The target is a cytochrome c from Paenibacillus, or possibly one domain of it, with this sequence: MVFAALAACSAGGGTSPATKAPAATAAESNPAYVKAQDIFTANKCISCHGVDLAGKVGPKSNLQKVGSTMSREQIANQIKNGGGGMQPYKNTLSEEEIGLLTDWLGSKK

The starting design is a 93-residue minibinder: QLLSEAEIRRRARRFRRIIRNNANEFAYFARQDPELGEDLEWMLEIFRAFQRDLRRGASVRELDADLSVTIYYFRRFIRRARRRGLLREPPIQ

Co-folded model of the target and the binder:
């Protein structure tokens, strides 16, 4: 019994409640973080994590405070090897690119 | 390459038909192996996120990412089901 949720919410008033926290990905002034955001988008990480890092596939996909809950080593390992449904990126991204993502995500507290 | 919005919508319609037309078989496959069950659940979760993003008018880049990842998990599900002898070639085109 697979069901596809159709757009039943299009007719209701107040269709855009502010249930999520403000975006954690406001414009970055740090050039390395800007590059990390580009890598994140180009590799389709936003499909699960969202452009705002709020997560789109359950609480574990929220990255807005990941730097407070995971060490930089843990973040890098998660990106390299995947886990919990996330695909691995060690064969898709260079160590430099993984380091840029790790630094940027590690800054999210 | 970024797909056009028209291409995204066409692929999404085809994908929805595949799921609808094979729902019983896919549910059966998912019961046979925990990895198949996990792949199917991830695929469905991301496709539901795609449908939500489509309704809210998300950008083409967001929609393309959603659909690309949905198809990735679907292809992995199919590949694993075939390796387990659950699929004859090809049950879906």

The site combines a helical stretch of the target, from Thr41 to Cys48, with loops bearing Val51, Lys56, Val57 and the segment from Gly84 to Gln87. The binder meets it with its second and third helices. All structures and outcomes here are computed predictions, and none comes from an experiment. Each variant is built on and compared with the current lead, initially the starting design.

Trp42Thr removes a large ring from the binder's second helix, where it rests against the target's Val57, Gly84 and Gly85. Predicted binding is essentially unchanged, and the swap is not kept. Threonine finds no lasting contact, but the binder shifts and its Glu38 reaches the target's Gly85, which may offset the missing ring.

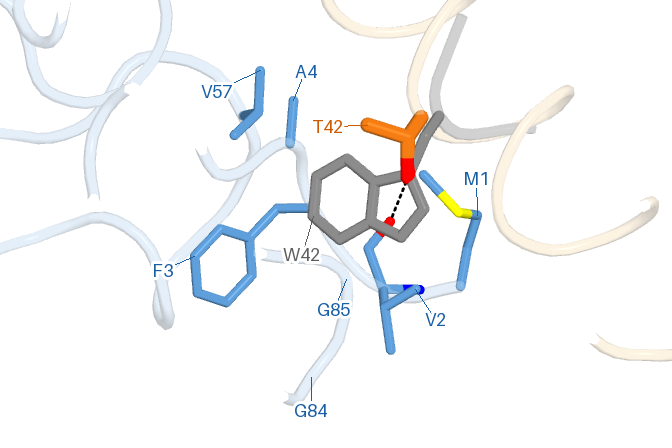
Trp42Thr is shown near the target's Val57, Gly84 and Gly85, with the old side chain gray, the new one orange and target residues blue. Each close-up shows one of several predicted models, with close polar atoms joined by dashes; the text counts only contacts that most of the models share.

Leu44Lys puts a charge on the second helix in place of a leucine that makes no regular contact with the target. Predicted affinity stays about level, so the starting design remains the current lead. The pose moves, but the lysine also finds no partner, consistent with a position outside the interface.

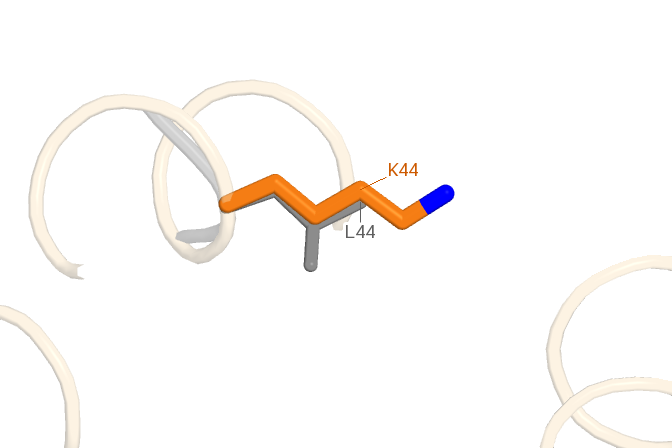
Leu44Lys is shown with the old binder laid onto the new pose and no target residue close enough to draw.

Glu45Leu replaces a second-helix glutamate that lies against the target's Val57. Predicted binding is improved, and this variant becomes the current lead. In the shifted pose, leucine only grazes Val57. A nonpolar side chain may be a better neighbor for valine than a carboxylate, though so light a contact leaves the reason uncertain.

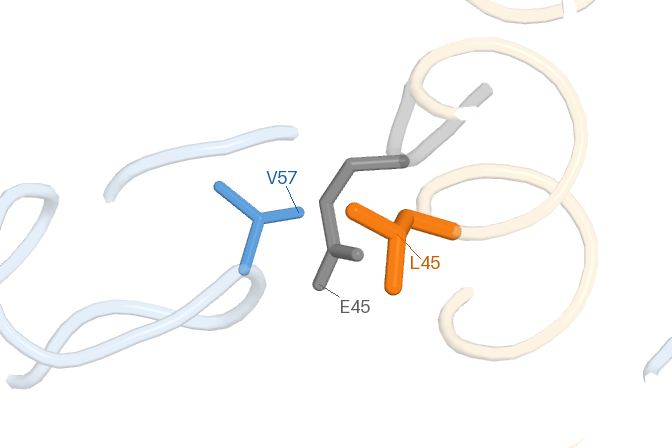
Glu45Leu is shown beside the target's Val57.

Ile46Phe enlarges the second-helix residue that sits on the target's Cys48. The result is a large predicted loss, and isoleucine stays. The variant cannot be placed on the target with confidence, so its contacts are unknown. A rigid aromatic ring may simply not fit the space that isoleucine fills.

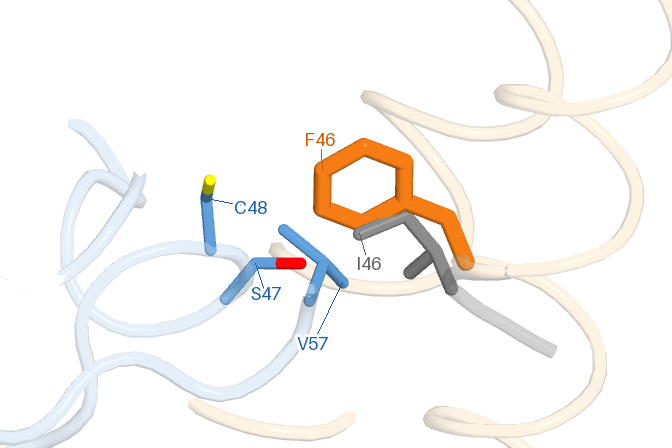
The binder's Ile46Phe is shown with the target's Ser47, Cys48 and Val57.

Leu40Ile+Asp66Glu alters a second-helix leucine with no stable target contact and lengthens a third-helix aspartate that forms a salt bridge with the target's Lys56. Predicted affinity falls, and neither swap is kept. Binder Ile40 remains unengaged, while Glu66 preserves the bridge and touches the target's Ser47. The pose shifts, and binder Glu62 also pairs with Lys56. These added contacts do not explain the loss, which could come from either swap.

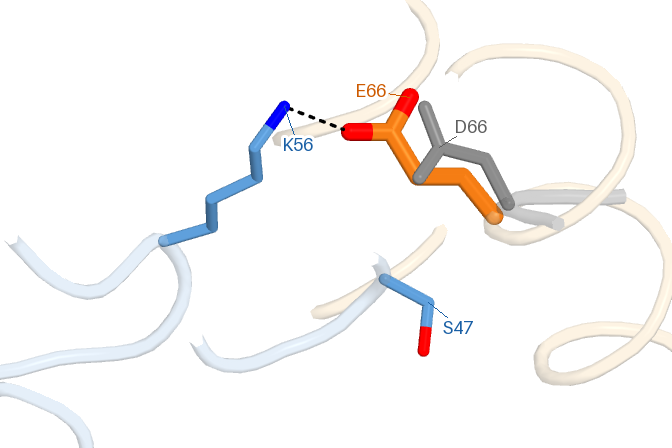
Asp66Glu is shown with the target's Ser47 and Lys56.

Leu40Lys gives that same noncontacting position a positive charge. Predicted affinity rises, and the swap joins the current lead. The lysine has no steady partner on the target, but the binder resettles: its Asp66 gains a hydrogen bond to the target's Ser47, and its Ser68 stops packing against the target's Lys44. The benefit is probably indirect, perhaps through the way the helices sit.

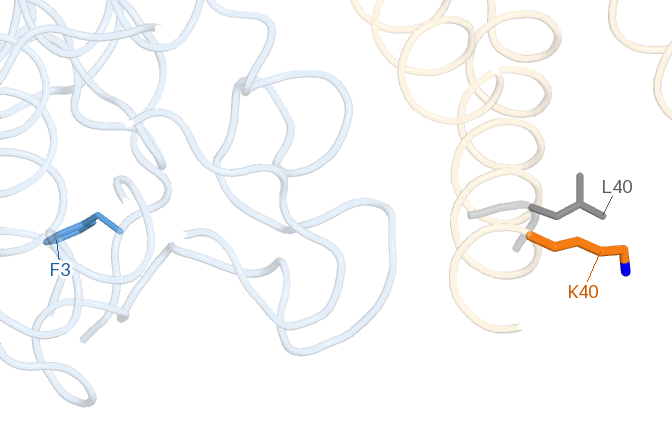
Leu40Lys is shown with the target's Phe3.

Phe74Lys exchanges a third-helix aromatic residue, which has no persistent contact with the target, for a charged one. Predicted binding is reduced, and the variant is set aside. The lysine makes no steady contact either, although the pose changes and binder Ser68 again leans on the target's Lys44. The contacts offer no clear cause.

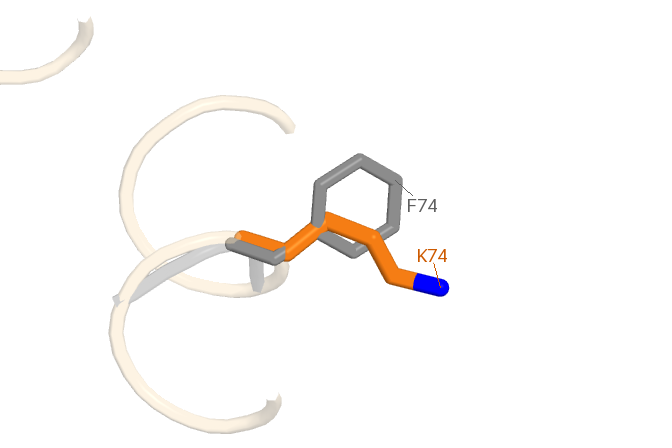
Phe74Lys is shown with the old binder laid onto the new pose and no target residue within drawing range.

Glu62Met+Phe74Lys combines that lysine with a swap of the third-helix glutamate lying against the target's Val51. The pair brings a predicted gain, and both swaps are carried forward. Binder Met62 now packs against the target's Ile46. Elsewhere on the binder, Ser68 regains its packing on target Lys44, while Ala49 and Ala65 ease away from target Lys56 and Ile46, respectively. Since Phe74Lys alone is unfavorable, the gain points to methionine, whose flexible nonpolar chain plausibly suits isoleucine.

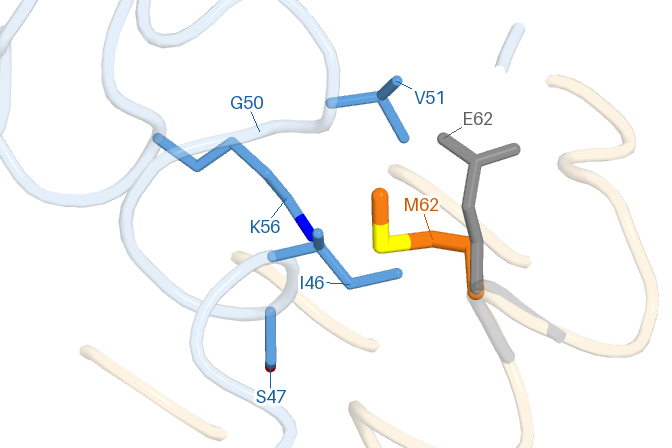
Glu62Met is shown with the target's Ile46, Ser47, Gly50, Val51 and Lys56.

Ala49Glu+Met62Leu changes a second-helix alanine that brushes the target's Lys56 and Val57, along with the methionine on the target's Ile46. Predicted affinity falls sharply, and the current lead stands. Leucine still reaches Ile46, but glutamate only skims Lys56 and forms no salt bridge. As the pose shifts, binder Trp42 leaves target Gly84 and binder Tyr73 loses its hydrogen bond to the backbone of target Gln87. A looser hold on that loop may be the cost, though neither swap can be singled out.

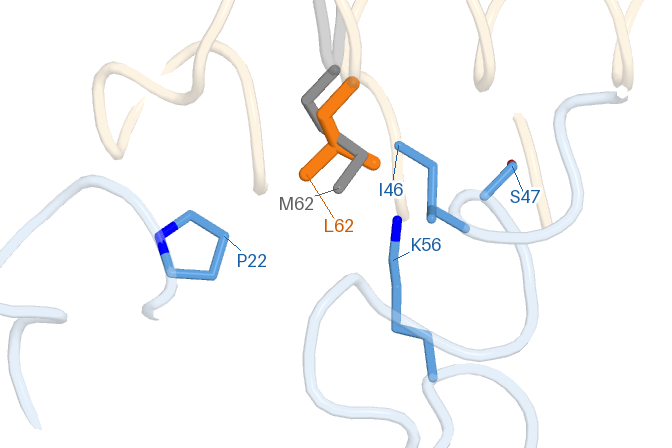
Met62Leu is shown near the target's Ile46, Ser47 and Lys56, with the old binder laid onto the new pose.

Tyr73His replaces the third-helix tyrosine that hydrogen-bonds to the target's backbone at Gly85 and Gln87. Predicted binding is about the same, and tyrosine is retained. Histidine keeps the bond to Gly85, suggesting that a smaller polar ring can do much of the job and that the Gln87 bond is not essential by itself.

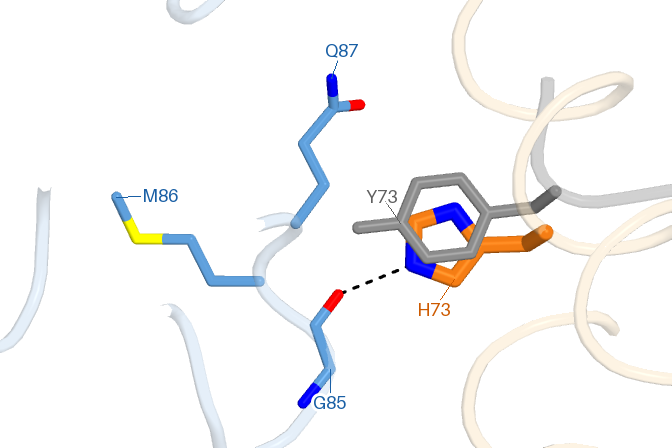
Tyr73His is shown with the target's Gly85, Met86 and Gln87.

Ala65Leu adds bulk where a third-helix alanine sits against the target's Lys44. Predicted binding is greatly reduced, so alanine stays. Leucine contacts the target's Ile46 instead. Some new contacts appear elsewhere, but binder Leu45 comes off target Val57 and binder Arg61 off target Thr41. The larger side chain probably disturbs a close approach between the helices.

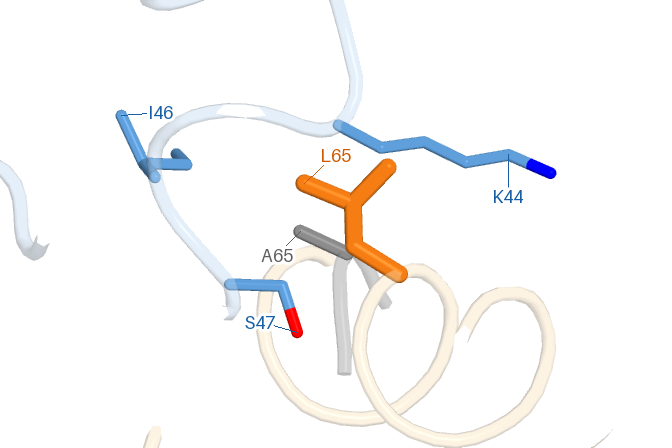
Ala65Leu is shown with the target's Lys44, Ile46 and Ser47.

Asp53Glu lengthens a second-helix acid that forms a salt bridge with the target's Lys56. A large predicted loss follows, and the swap is dropped. Glutamate keeps the bridge and also lies along the lysine, but the binder moves and its Tyr73 loses the backbone bond to target Gln87. The extra methylene may force the charge pair into a spacing that suits the rest of the interface poorly.

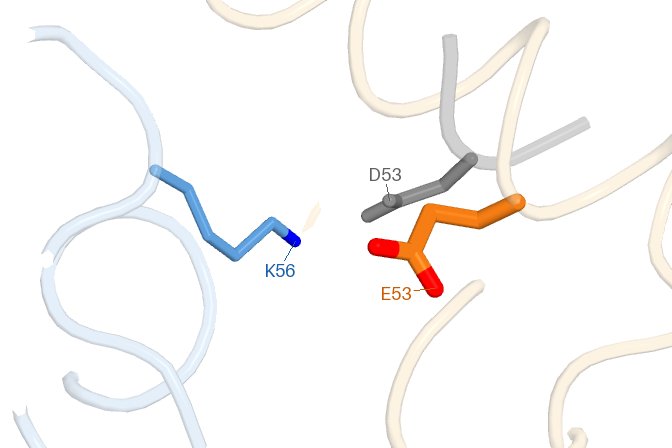
Asp53Glu is shown beside the target's Lys56.

Trp42Thr+Ala49Ile removes the ring covering the target's Val57, Gly84 and Gly85 and enlarges the alanine lightly touching its Lys56 and Val57. Predicted affinity drops steeply, and neither swap is adopted. Threonine has no stable contact, and isoleucine touches no more firmly than alanine did. The binder shifts, bringing its Arg61 and Ala65 onto the target's Ile46. Trp42Thr is neutral in the starting design, which casts suspicion on isoleucine, but the tryptophan may matter more in the current lead.

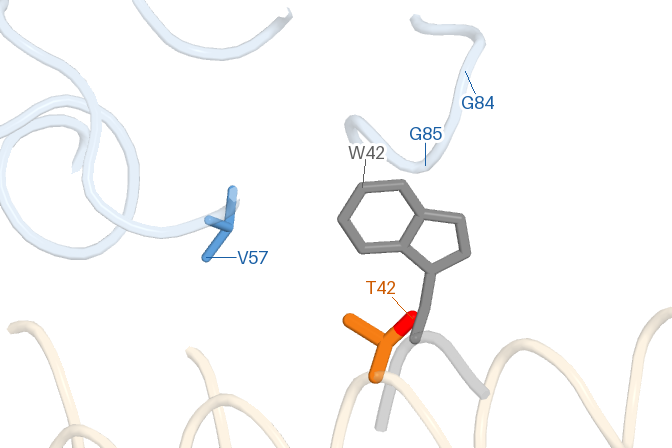
Trp42Thr is shown with the target's Val57, Gly84 and Gly85.

Asp64Asn+Asp66Phe changes two third-helix acids. The first pairs with the target's Lys44, while the second pairs with its Lys56 and hydrogen-bonds to its Ser47. Predicted binding is much reduced, and both aspartates stay. No reliable pose emerges. Removing both charges opposite the lysines is a likely cause, although the bulk of phenylalanine could also contribute.

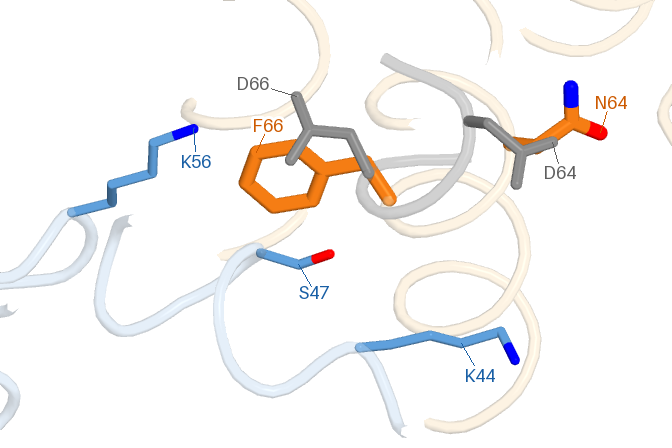
Asp64Asn+Asp66Phe is shown with the target's Lys44, Ser47 and Lys56.

Ala49Tyr+Arg52Met replaces the alanine at the edge of the target's Lys56 and Val57 and a second-helix arginine that hydrogen-bonds to the Lys56 backbone. The outcome is a predicted loss, and the current lead is kept. Tyrosine takes over the backbone bond and packs against both target residues, while methionine is left without a partner. In the altered pose, the binder's Trp42, Leu45 and Tyr73 lose contacts with the target's Gly84, Val57 and Gln87, respectively. The closer local fit seems to come at the expense of the wider interface.

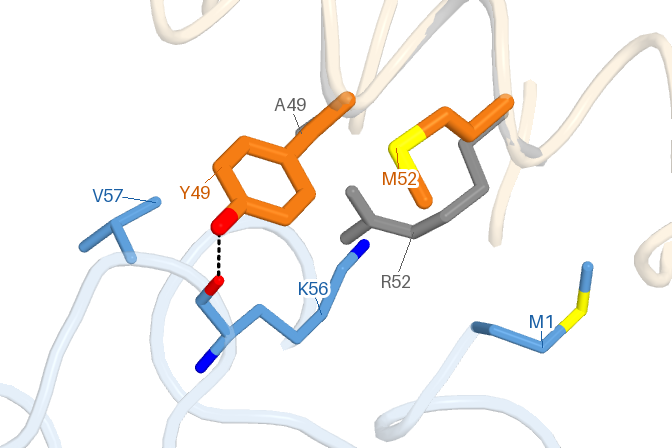
Ala49Tyr+Arg52Met is shown near the target's Lys56 and Val57, with the old binder laid onto the new pose.

Tyr73Asn+Arg76Leu swaps the tyrosine bonded to the backbone of the target's Gly85 and Gln87, together with a third-helix arginine that just reaches Gly85. Predicted affinity falls a long way, and the pair is discarded. The pose is too uncertain to assign contacts. Asparagine may be too short to reach the loop, and a leucine side chain cannot hydrogen-bond to it, but their effects cannot be separated.

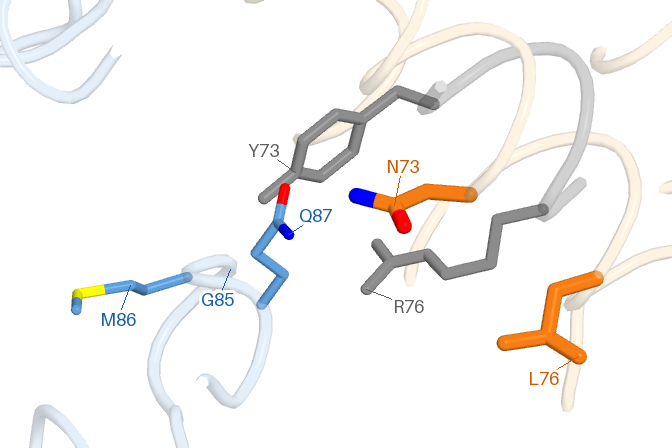
Tyr73Asn+Arg76Leu is shown near the target's Gly85, Met86 and Gln87, with the variant laid onto the earlier design's pose.

Val69Gln+Pro90Glu changes a third-helix valine resting on the target's Ser47 and a loop proline with no regular target contact. Predicted binding is improved, and both swaps enter the current lead. Glutamine packs against the target's Lys44 and Ser47 and hydrogen-bonds to the Lys44 backbone and to Gln87, linking the target's helix and loop. Binder Ala65 also settles onto Ser47. The glutamate finds no partner, so glutamine's reach and polar tip are the likelier explanation, though neither swap is tested alone.

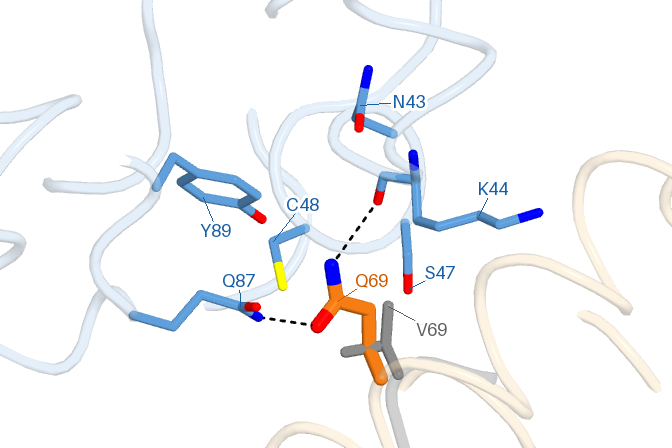
Val69Gln is shown among the target's Asn43, Lys44, Ser47, Cys48, Gln87 and Tyr89.

Ala65Leu is tried in this new setting, where the alanine touches both Lys44 and Ser47 of the target. The predicted loss is again large, and alanine remains. Leucine lies against the target's Lys44 and Ile46. Despite some added contacts elsewhere, binder Asp64 loses its salt bridge to Lys44, and binder Gln69 loses its backbone bond to Lys44 and its packing on Ser47. The same outcome in two backgrounds suggests that there is little room here.

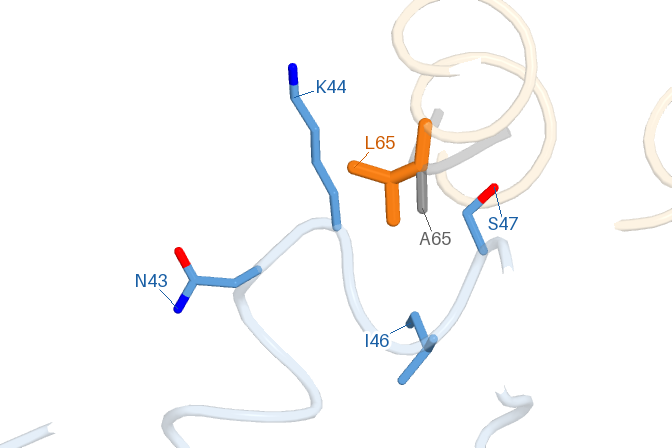
Ala65Leu is shown with the target's Asn43, Lys44, Ile46 and Ser47.

Arg61Asp+Tyr73Ile reverses the charge of a third-helix residue lying on the target's Thr41 and replaces the tyrosine bonded to the backbone of its Gly85 and Gln87. Predicted binding is strongly reduced, and the variant is not kept. Neither new side chain holds a contact. Binder Arg76 gains a bond to the backbone of target Gly84, but the binder's Ile46, Ala65 and Gln69 each lose an interaction. Releasing both ends of this stretch of helix may loosen the whole interface, though each swap's share is unknown.

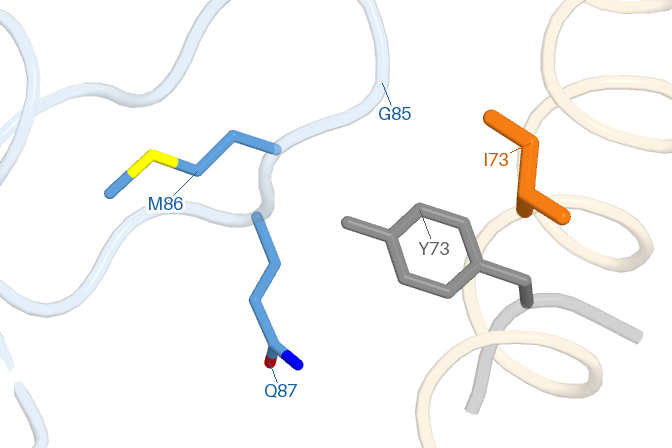
Tyr73Ile is shown with the target's Gly85, Met86 and Gln87.

The best design overall is Leu40Lys+Glu45Leu+Glu62Met+Val69Gln+Phe74Lys+Pro90Glu. Its predicted binding is greatly improved over the start, and its interface is modelled with confidence.

Its sequence is: QLLSEAEIRRRARRFRRIIRNNANEFAYFARQDPELGEDKEWMLLIFRAFQRDLRRGASVRMLDADLSQTIYYKRRFIRRARRRGLLREEPIQ

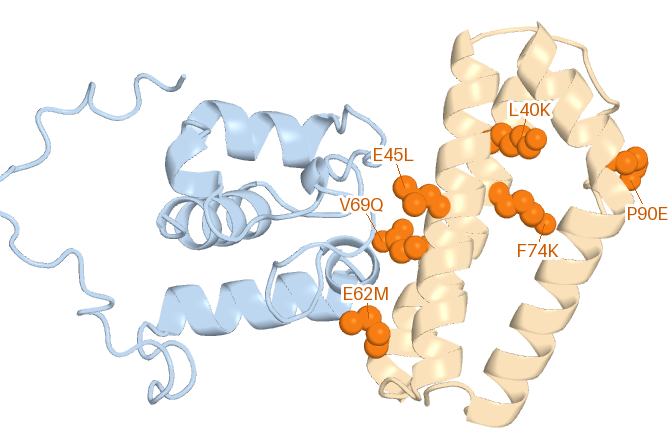
The final complex is shown with the target pale blue, the binder pale orange and the side chains that differ from the start as orange spheres.

Against this target, the predictions favor short acids facing the lysines: binder Asp53 and Asp66 at target Lys56, and binder Asp64 at target Lys44. They favor moderately sized nonpolar side chains beside these, with binder Leu45 on target Val57, binder Ile46 on target Cys48 and binder Met62 on target Ile46. Binder Trp42 covers the target's Val57, Gly84 and Gly85, although the starting design tolerates its removal.

The target's exposed backbone appears to call for hydrogen-bond donors with enough reach. Binder Arg52 serves target Lys56, binder Gln69 spans target Lys44 and Gln87, and a polar ring at binder position 73, tyrosine or histidine, meets target Gly85, as does binder Arg76. Binder positions 40, 74 and 90 carry charges in the best design without steadily touching the target.

The predictions argue against extra bulk at binder positions 46 and 65 and a longer acid at 53. On the less certain evidence of paired swaps, they also disfavor enlarging binder Ala49, removing the acids at 64 and 66, and giving up the ring at 73. An added contact often accompanies a predicted loss when others slip, so each swap is best judged by its effect on the whole interface.